Scientist: The target is Ferredoxin-2: MTYVVTDNCIACKYTDCVEVCPVDCFYEGENTLVIHPDECIDCGVCEPECPADAIRPDTEPGMEDWVEFNRTYASQWPVITIKKDPMPDHKKYDGETGKREKYFSPNPGTGD

The starting nanobody, numbered sequentially along its chain, is: EVQLVESGGGLVQAGGSLRLFCAASGFTFINILAAWLRQAPGKRREWVALILLDGSLLYADSVKDRFTISRDNAKNTVSLQMNSLKPEDTAIYFCARKSPGRGSLWGQGTQVTVSS

Backbone model:
């Protein structure tokens, strides 16, 4: 069981969540974050920290595709352990739906 | 140098008690998230107990009402009181902390073995 980062993070990347993860299992893309599903300890303390409500438990219905999305990029992107500034235009994209198909970048972020 | 050192592990009979200690050097446990984690052979690492930034305590369902996490700021330690121990509690127990603006830090772990 794991938590996963979902659509609401894309183009916002608030990163508040990384500050509370005791196992540092967040990985940084160019415009979103992912959780490594095999490193996550399922404690859930990151979920309330996200201003965009982007972090969900994998037990929520319909999360199977998001689990694989997180796994795919967690193996490719650098670890992020320290909060950064959000994306420059985060206010424009906060709350928009369907961002994975519109805006998602597969490119890695800079990480720590 | 910043480090965490766990102690207090050992062999105990089912139903018994142990108290684990986590000593910090190079930082204090004030205004940080502190955690006890454990990993049994062949199993995923799992959370046991947390002290959140606001001081709230959380416990995994499997240990609730049996384990108590606490912090002693004067001694700069975090401890885990483990009562009513079961063979399923057998694991290496790790202390961890997460500070704002820093990565997580782990101890080397202490072995707890609960015999039936």
């Amino acid at each position: 069981m794991t938590y996963v980062v979902t659509d609401n993070c894309i183009a916002c990347k608030y990163t508040d969540c990384v500050e509370v993860c005791p196992v540092d299992c967040f990985y940084e893309g160019e415009n979103t974050l992912v959780i490594h599903p095999d490193e996550c300890i399922d404690c859930g303390v990151c979920e309330p920290e996200c201003p965009a409500d982007a972090i969900r438990p994998d037990t929520e219905p319909g999360m199977e595709d998001w689990v694989e999305f997180n796994r795919t990029y967690a193996s490719q992107w650098p670890v992020i352990t320290i909060k950064k500034d959000p994306m420059p235009d985060h206010k424009k994209y906060d709350g928009e739906t369907g961002k994975r198909e519109k805006y998602f970048s597969p490119n890695p972020g800079t990480g720590d | 140098e910043v480090q965490l050192v766990e102690s207090g592990g050992g062999l105990v009979q089912a139903g018994g008690s142990l108290r684990l200690f986590c000593a910090a050097s190079g930082f204090t446990f004030i205004n940080i998230l502190a955690a006890w984690l454990r990993q049994a052979p062949g199993k995923r690492r799992e959370w046991v107990a947390l002290i959140l930034l606001d001081g709230s305590l959380l416990y995994a369902d499997s240990v609730k009402d049996r384990f108590t996490i606490s912090r002693d700021n004067a001694k700069n330690t975090v401890s885990l009181q483990m009562n009513s121990l079961k063979p399923e509690d057998t694991a290496i127990y790790f202390c961890a902390r997460k500070s704002p603006g820093r990565g997580s830090l782990w101890g080397q772990g202490t072995q707890v073995t609960v015999s039936s």

What is the site like?

Colleague: It covers helical target residues E19 and V20, loop residues P22 to D24 and P37 to V45, and T81. Binder L33 rests on V20 and P22, framework R45, W47 and W106 cover hydrophobic loop residues, and K98 in CDR3 forms a salt bridge with target D24. All structures and outcomes here are model predictions, and experiments might disagree.

Scientist: Would ordering I32D give me a better binder?

Colleague: Yes, a better one is predicted, and it becomes the current lead. Neither side chain at this CDR1 position touches the target steadily, and binder K98 and S104 even lose some packing, so the contacts don't explain the gain.

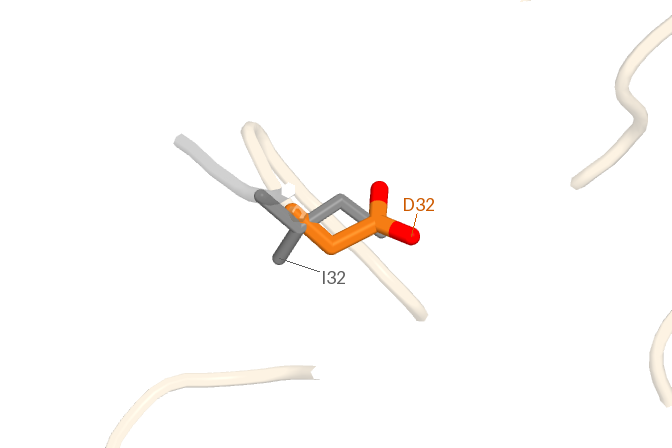
I32D, with no target residue near enough to draw; close-ups show old side chains in gray, new ones in orange and target residues in blue. Here and below, any dashes link polar atoms that lie close in one sampled model; the text goes by what most predictions agree on, which may be fewer bonds.

Scientist: Might G101N/R102G/S104R bind more poorly than the current lead?

Colleague: Yes, far poorer binding is expected, with no reliable placement on the target. In the lead's CDR3, G101 hydrogen-bonds to target E19 and S104 to P22 and D24, while R102 only grazes T81 and I82. Larger residues at 101 and 104 may crowd the loop.

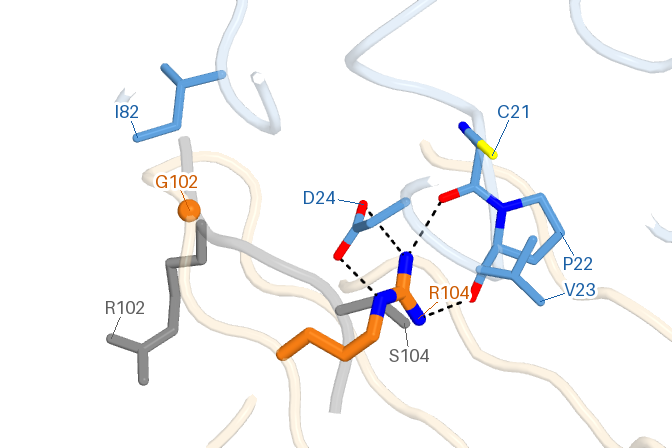
S104R and R102G near target P22, D24 and I82.

Scientist: Does L50A/K98R/G101L gain or lose affinity?

Colleague: It loses a great deal of predicted affinity, and its pose is uncertain. Alanine shortens the CDR2 side chain that meets target C43, arginine reshapes the partner of D24, and leucine adds bulk by E19. Any could be responsible.

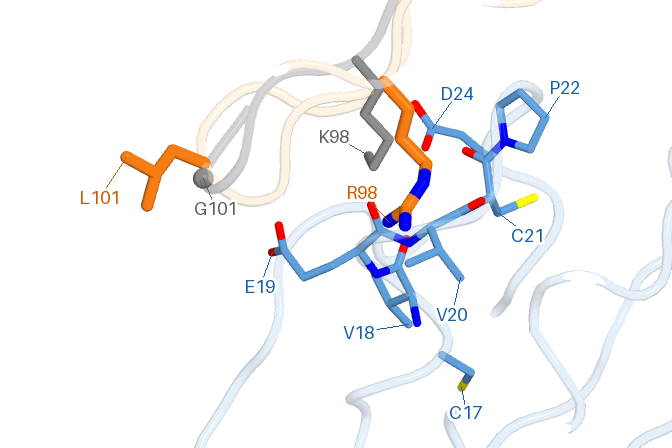
K98R and G101L laid onto the lead's pose, near target E19 and D24.

Scientist: Does L33I/G101R/S104L compromise binding?

Colleague: Yes, severely in the prediction, leaving no dependable pose. Isoleucine moves the branch point of the side chain lying on target V20 and P22, while both small CDR3 residues grow. Their effects can't be separated.

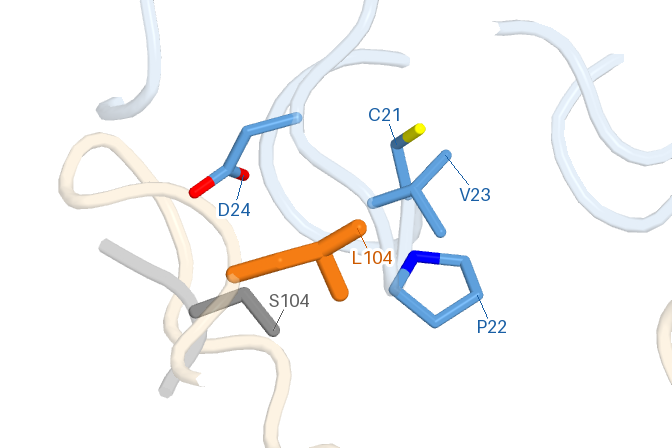
S104L overlaid on the lead's pose, beside target P22 and D24.

Scientist: Gain, loss or no change from L58H/R102K/S104M?

Colleague: A large predicted loss, without a settled pose. Binder L58 and R102 are peripheral, so I suspect methionine, which lacks the serine hydroxyl that bonds to target P22 and needs more room.

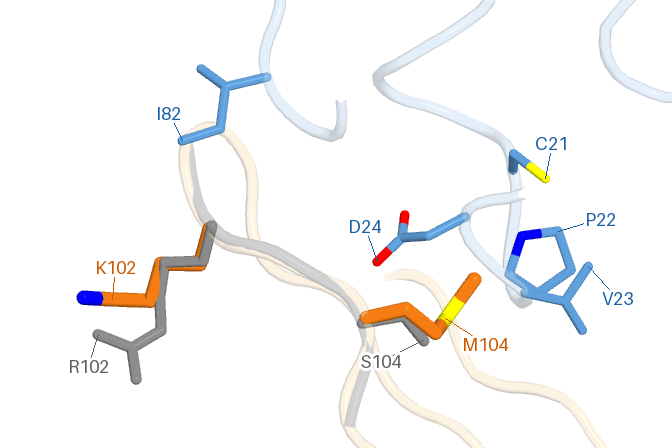
S104M and R102K on the lead's pose, near target P22, D24 and I82.

Scientist: I was wondering whether L50Y makes this a weaker binder.

Colleague: Yes, much weaker, as modelled. Leucine touches target C43, whereas tyrosine also reaches P22 and V45, and binder S104 and W106 add hydrogen bonds. These extra contacts don't explain a loss; perhaps the ring fits only with strain.

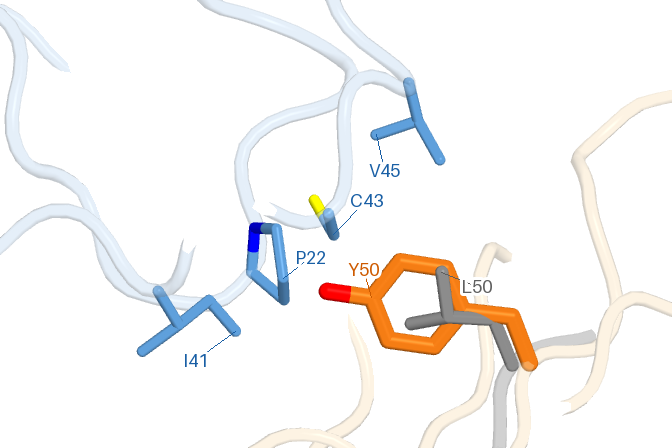
L50Y among target P22, C43 and V45.

Scientist: Would L33Y/L53I/S104V give me a better binder?

Colleague: No, a far worse one is predicted, with no trustworthy pose. Binder L53 only brushes target V20, so the likelier problems are a bulky ring against V20 and P22, or valine removing the hydroxyl at 104.

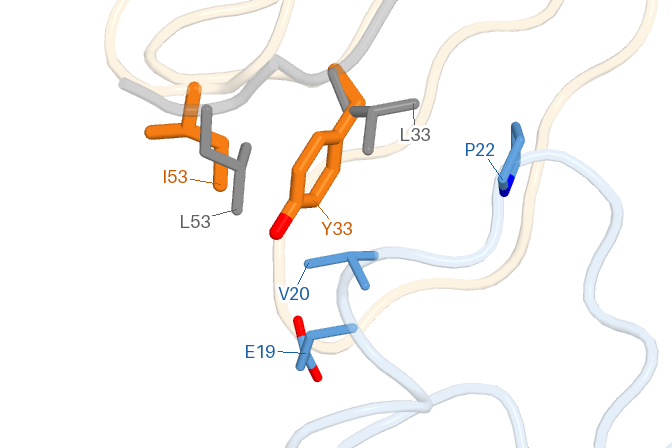
L33Y and L53I superimposed on the lead's pose, near target E19, V20 and P22.

Scientist: Might K98N bind more poorly?

Colleague: Yes, far poorer binding is expected, and this substitution alone leaves the pose unresolved. Lysine lies along target E19, pairs with D24 and hydrogen-bonds to the T81 backbone. Asparagine presumably lacks both the reach and the charge for this acidic patch.

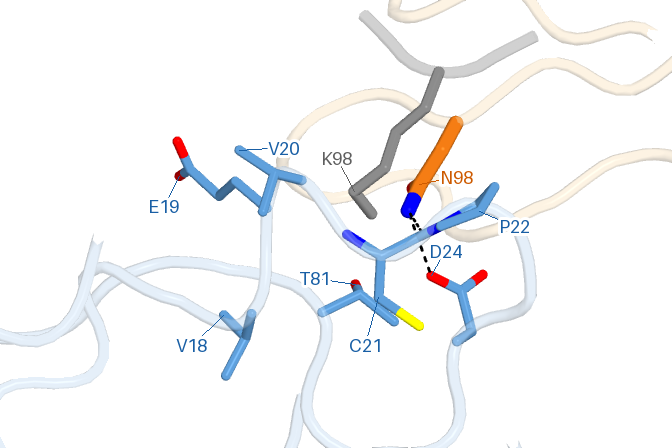
K98N near target E19, D24 and T81.

Scientist: Does L52Y/G101F/R102Y gain or lose affinity?

Colleague: Predicted affinity drops sharply, and no convincing complex emerges. Aromatic rings replace the leucine against target V45, the glycine bonded to E19 and a peripheral arginine. Crowding is plausible, though I can't say where.

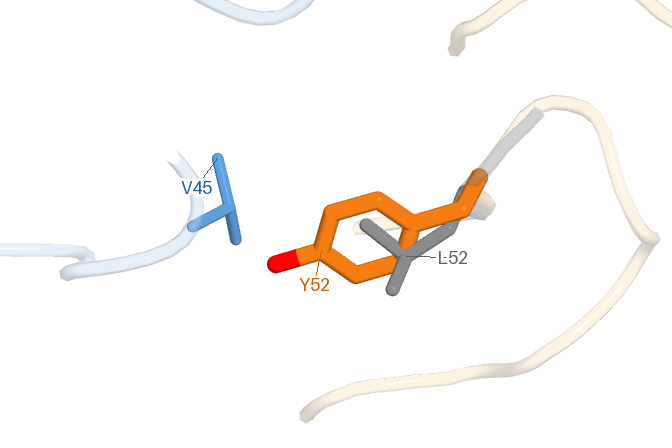
L52Y placed on the lead's pose, beside target V45.

Scientist: Does P100I compromise binding?

Colleague: No, it is predicted to roughly match the lead, which stays. Isoleucine in CDR3 rests against target E19, which proline hardly reaches, but that contact apparently adds little.

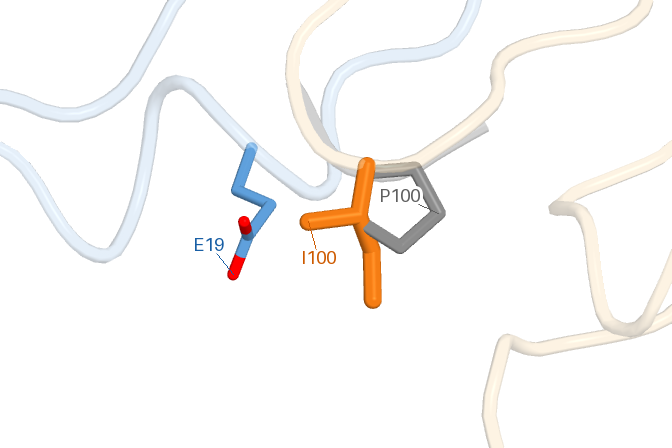
P100I beside target E19.

Scientist: Gain, loss or no change from G101H?

Colleague: A large computed loss, with no reliable pose. Glycine bonds to target E19 through its backbone, and may allow a turn or close approach that side chains obstruct. That would fit every earlier mutant altered at 101.

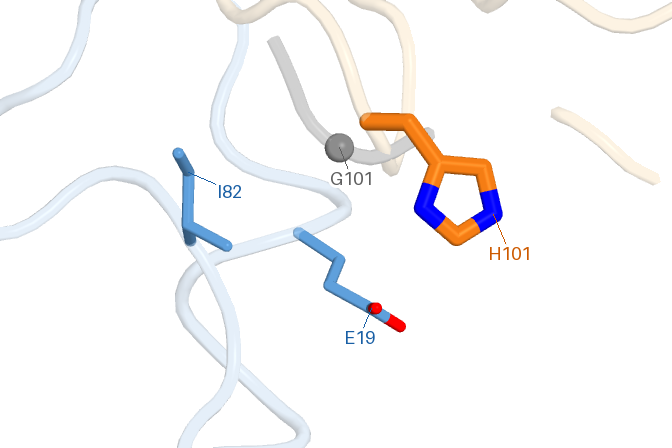
G101H near target E19 and I82.

Scientist: Does L50Y/L52V/P100N make a weaker binder?

Colleague: Yes, a much weaker one is predicted, and its placement is uncertain. Valine shortens the side chain meeting target V45, and asparagine alters a marginal contact with E19. L50Y, by C43, is unfavorable alone and may be enough.

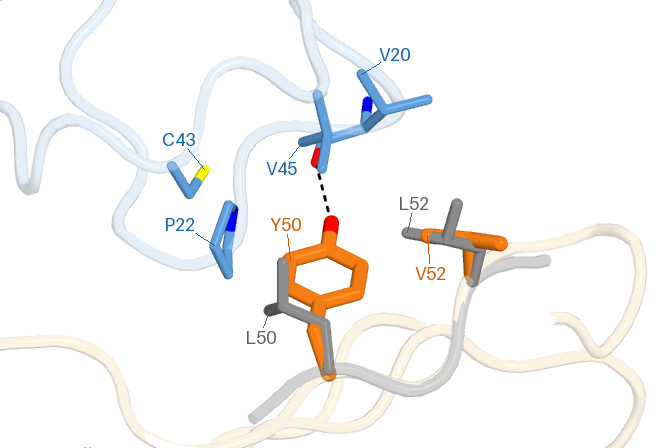
L50Y and L52V near target P22, C43 and V45.

Scientist: Would ordering L53Y/L58I/P100I give me a better binder?

Colleague: Yes, by prediction, and it becomes the current lead. Where leucine skims target V20, Y53 in CDR2 lies against E19 and V20 and hydrogen-bonds to the E19 backbone. I58 stays marginal by V45, and I100 meets E19. Since P100I alone changes little, tyrosine is the likeliest contributor, though it isn't isolated.

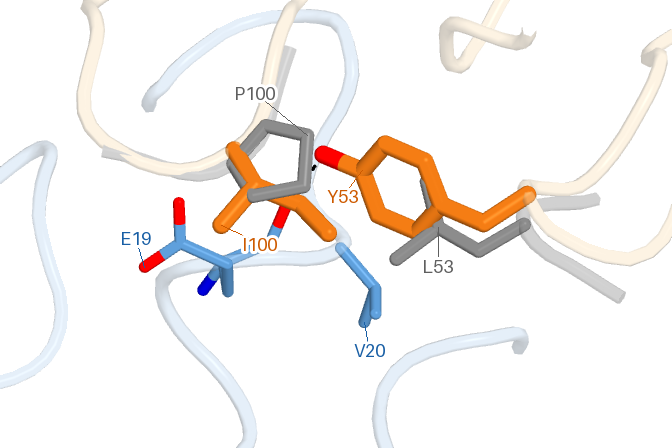
L53Y and P100I beside target E19 and V20.

Scientist: Might L33G bind more poorly than this lead?

Colleague: Yes, far poorer binding is expected, with no clear pose. Glycine removes the side chain covering target V20 and P22, probably leaving a gap and loosening CDR1.

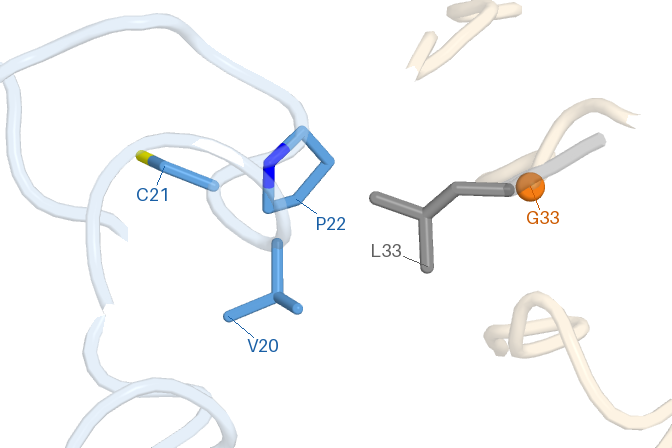
L33G laid onto the lead's pose, facing target V20 and P22.

Scientist: Does L52I/K98R/S99T gain or lose affinity?

Colleague: It loses heavily in the prediction. R98 keeps lysine's contacts and adds a salt bridge and hydrogen bond to target E19, while binder I100 slips off E19. Positions 52 and 99 stay marginal, by V45 and E19 respectively. The contacts don't readily explain the loss, though both mutants carrying K98R fare badly.

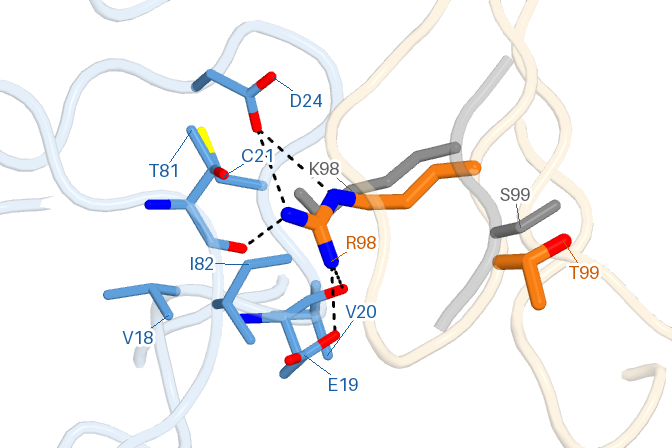
K98R and S99T near target E19, D24 and T81.

Scientist: Does L50I/G103P/S104G compromise binding?

Colleague: No, it's a predicted improvement and becomes the current lead. I50 keeps target C43 but lets go of V45. P103 settles against T81, which glycine scarcely reaches, and G104 gives up the hydrogen bond to P22 but keeps the backbone bond to D24. Binder R45 gains contacts with V23 and E39, while I100 leaves E19. Proline may stiffen CDR3 while glycine lets it sit close, but no substitution earns the credit alone. The serine hydroxyl looks dispensable, so bulk better explains the earlier results at 104.

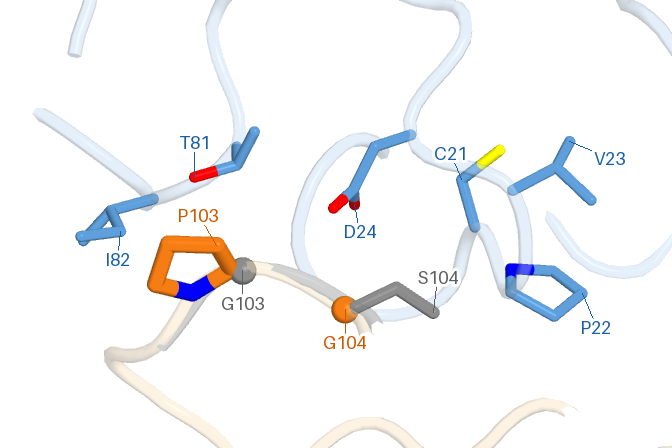
S104G and G103P near target P22, D24 and T81.

Scientist: Gain, loss or no change from L33F?

Colleague: A large predicted loss. Phenylalanine keeps target P22 but trades V20 for C43 and V45, and the pose shifts. Binder Y53 and K98 gain contacts, while A35, R44 and R45 lose their hold on P22, P37 and V23 respectively. The ring seems to push the nanobody out of position.

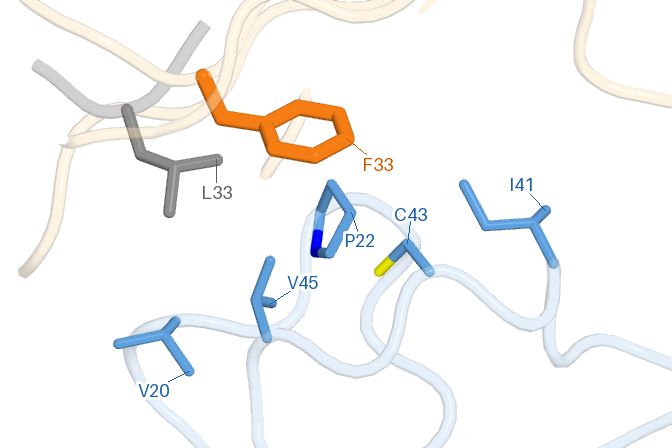
L33F among target V20, P22, C43 and V45.

Scientist: Which design comes out best overall?

Colleague: The one carrying I32D/L50I/L53Y/L58I/P100I/G103P/S104G, which has a confidently modelled interface and is predicted to bind far better than the start: EVQLVESGGGLVQAGGSLRLFCAASGFTFINDLAAWLRQAPGKRREWVAIILYDGSLIYADSVKDRFTISRDNAKNTVSLQMNSLKPEDTAIYFCARKSIGRPGLWGQGTQVTVSS

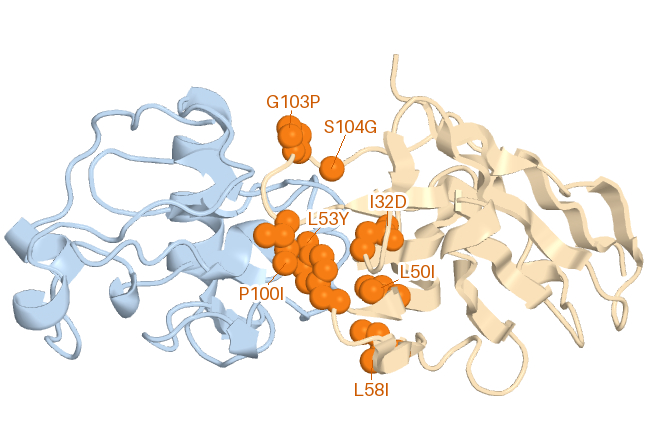
The final complex, with the target pale blue, the binder pale orange and side chains that differ from the start as orange spheres.

Scientist: So what does this target want from a binder?

Colleague: The predictions favor medium aliphatic side chains over its hydrophobic patch: leucine at binder 33 on target V20 and P22, and leucine or isoleucine at 50 on C43. At the acidic patch they favor K98 for target D24 and glycine at 101, whose backbone bonds to E19. The best combinations also have tyrosine at 53 against E19 and V20, proline at 103 against T81, glycine at 104 by D24, and, for no evident reason, aspartate at 32. Framework R44, R45, W47 and W106 hold the target's loops, though they are never varied.

The predictions argue against rings at 33 or 50, stripping the side chain from 33, replacing K98 or G101 and, less certainly, enlarging 104. Extra contacts alone are a poor guide, since fit appears to matter more.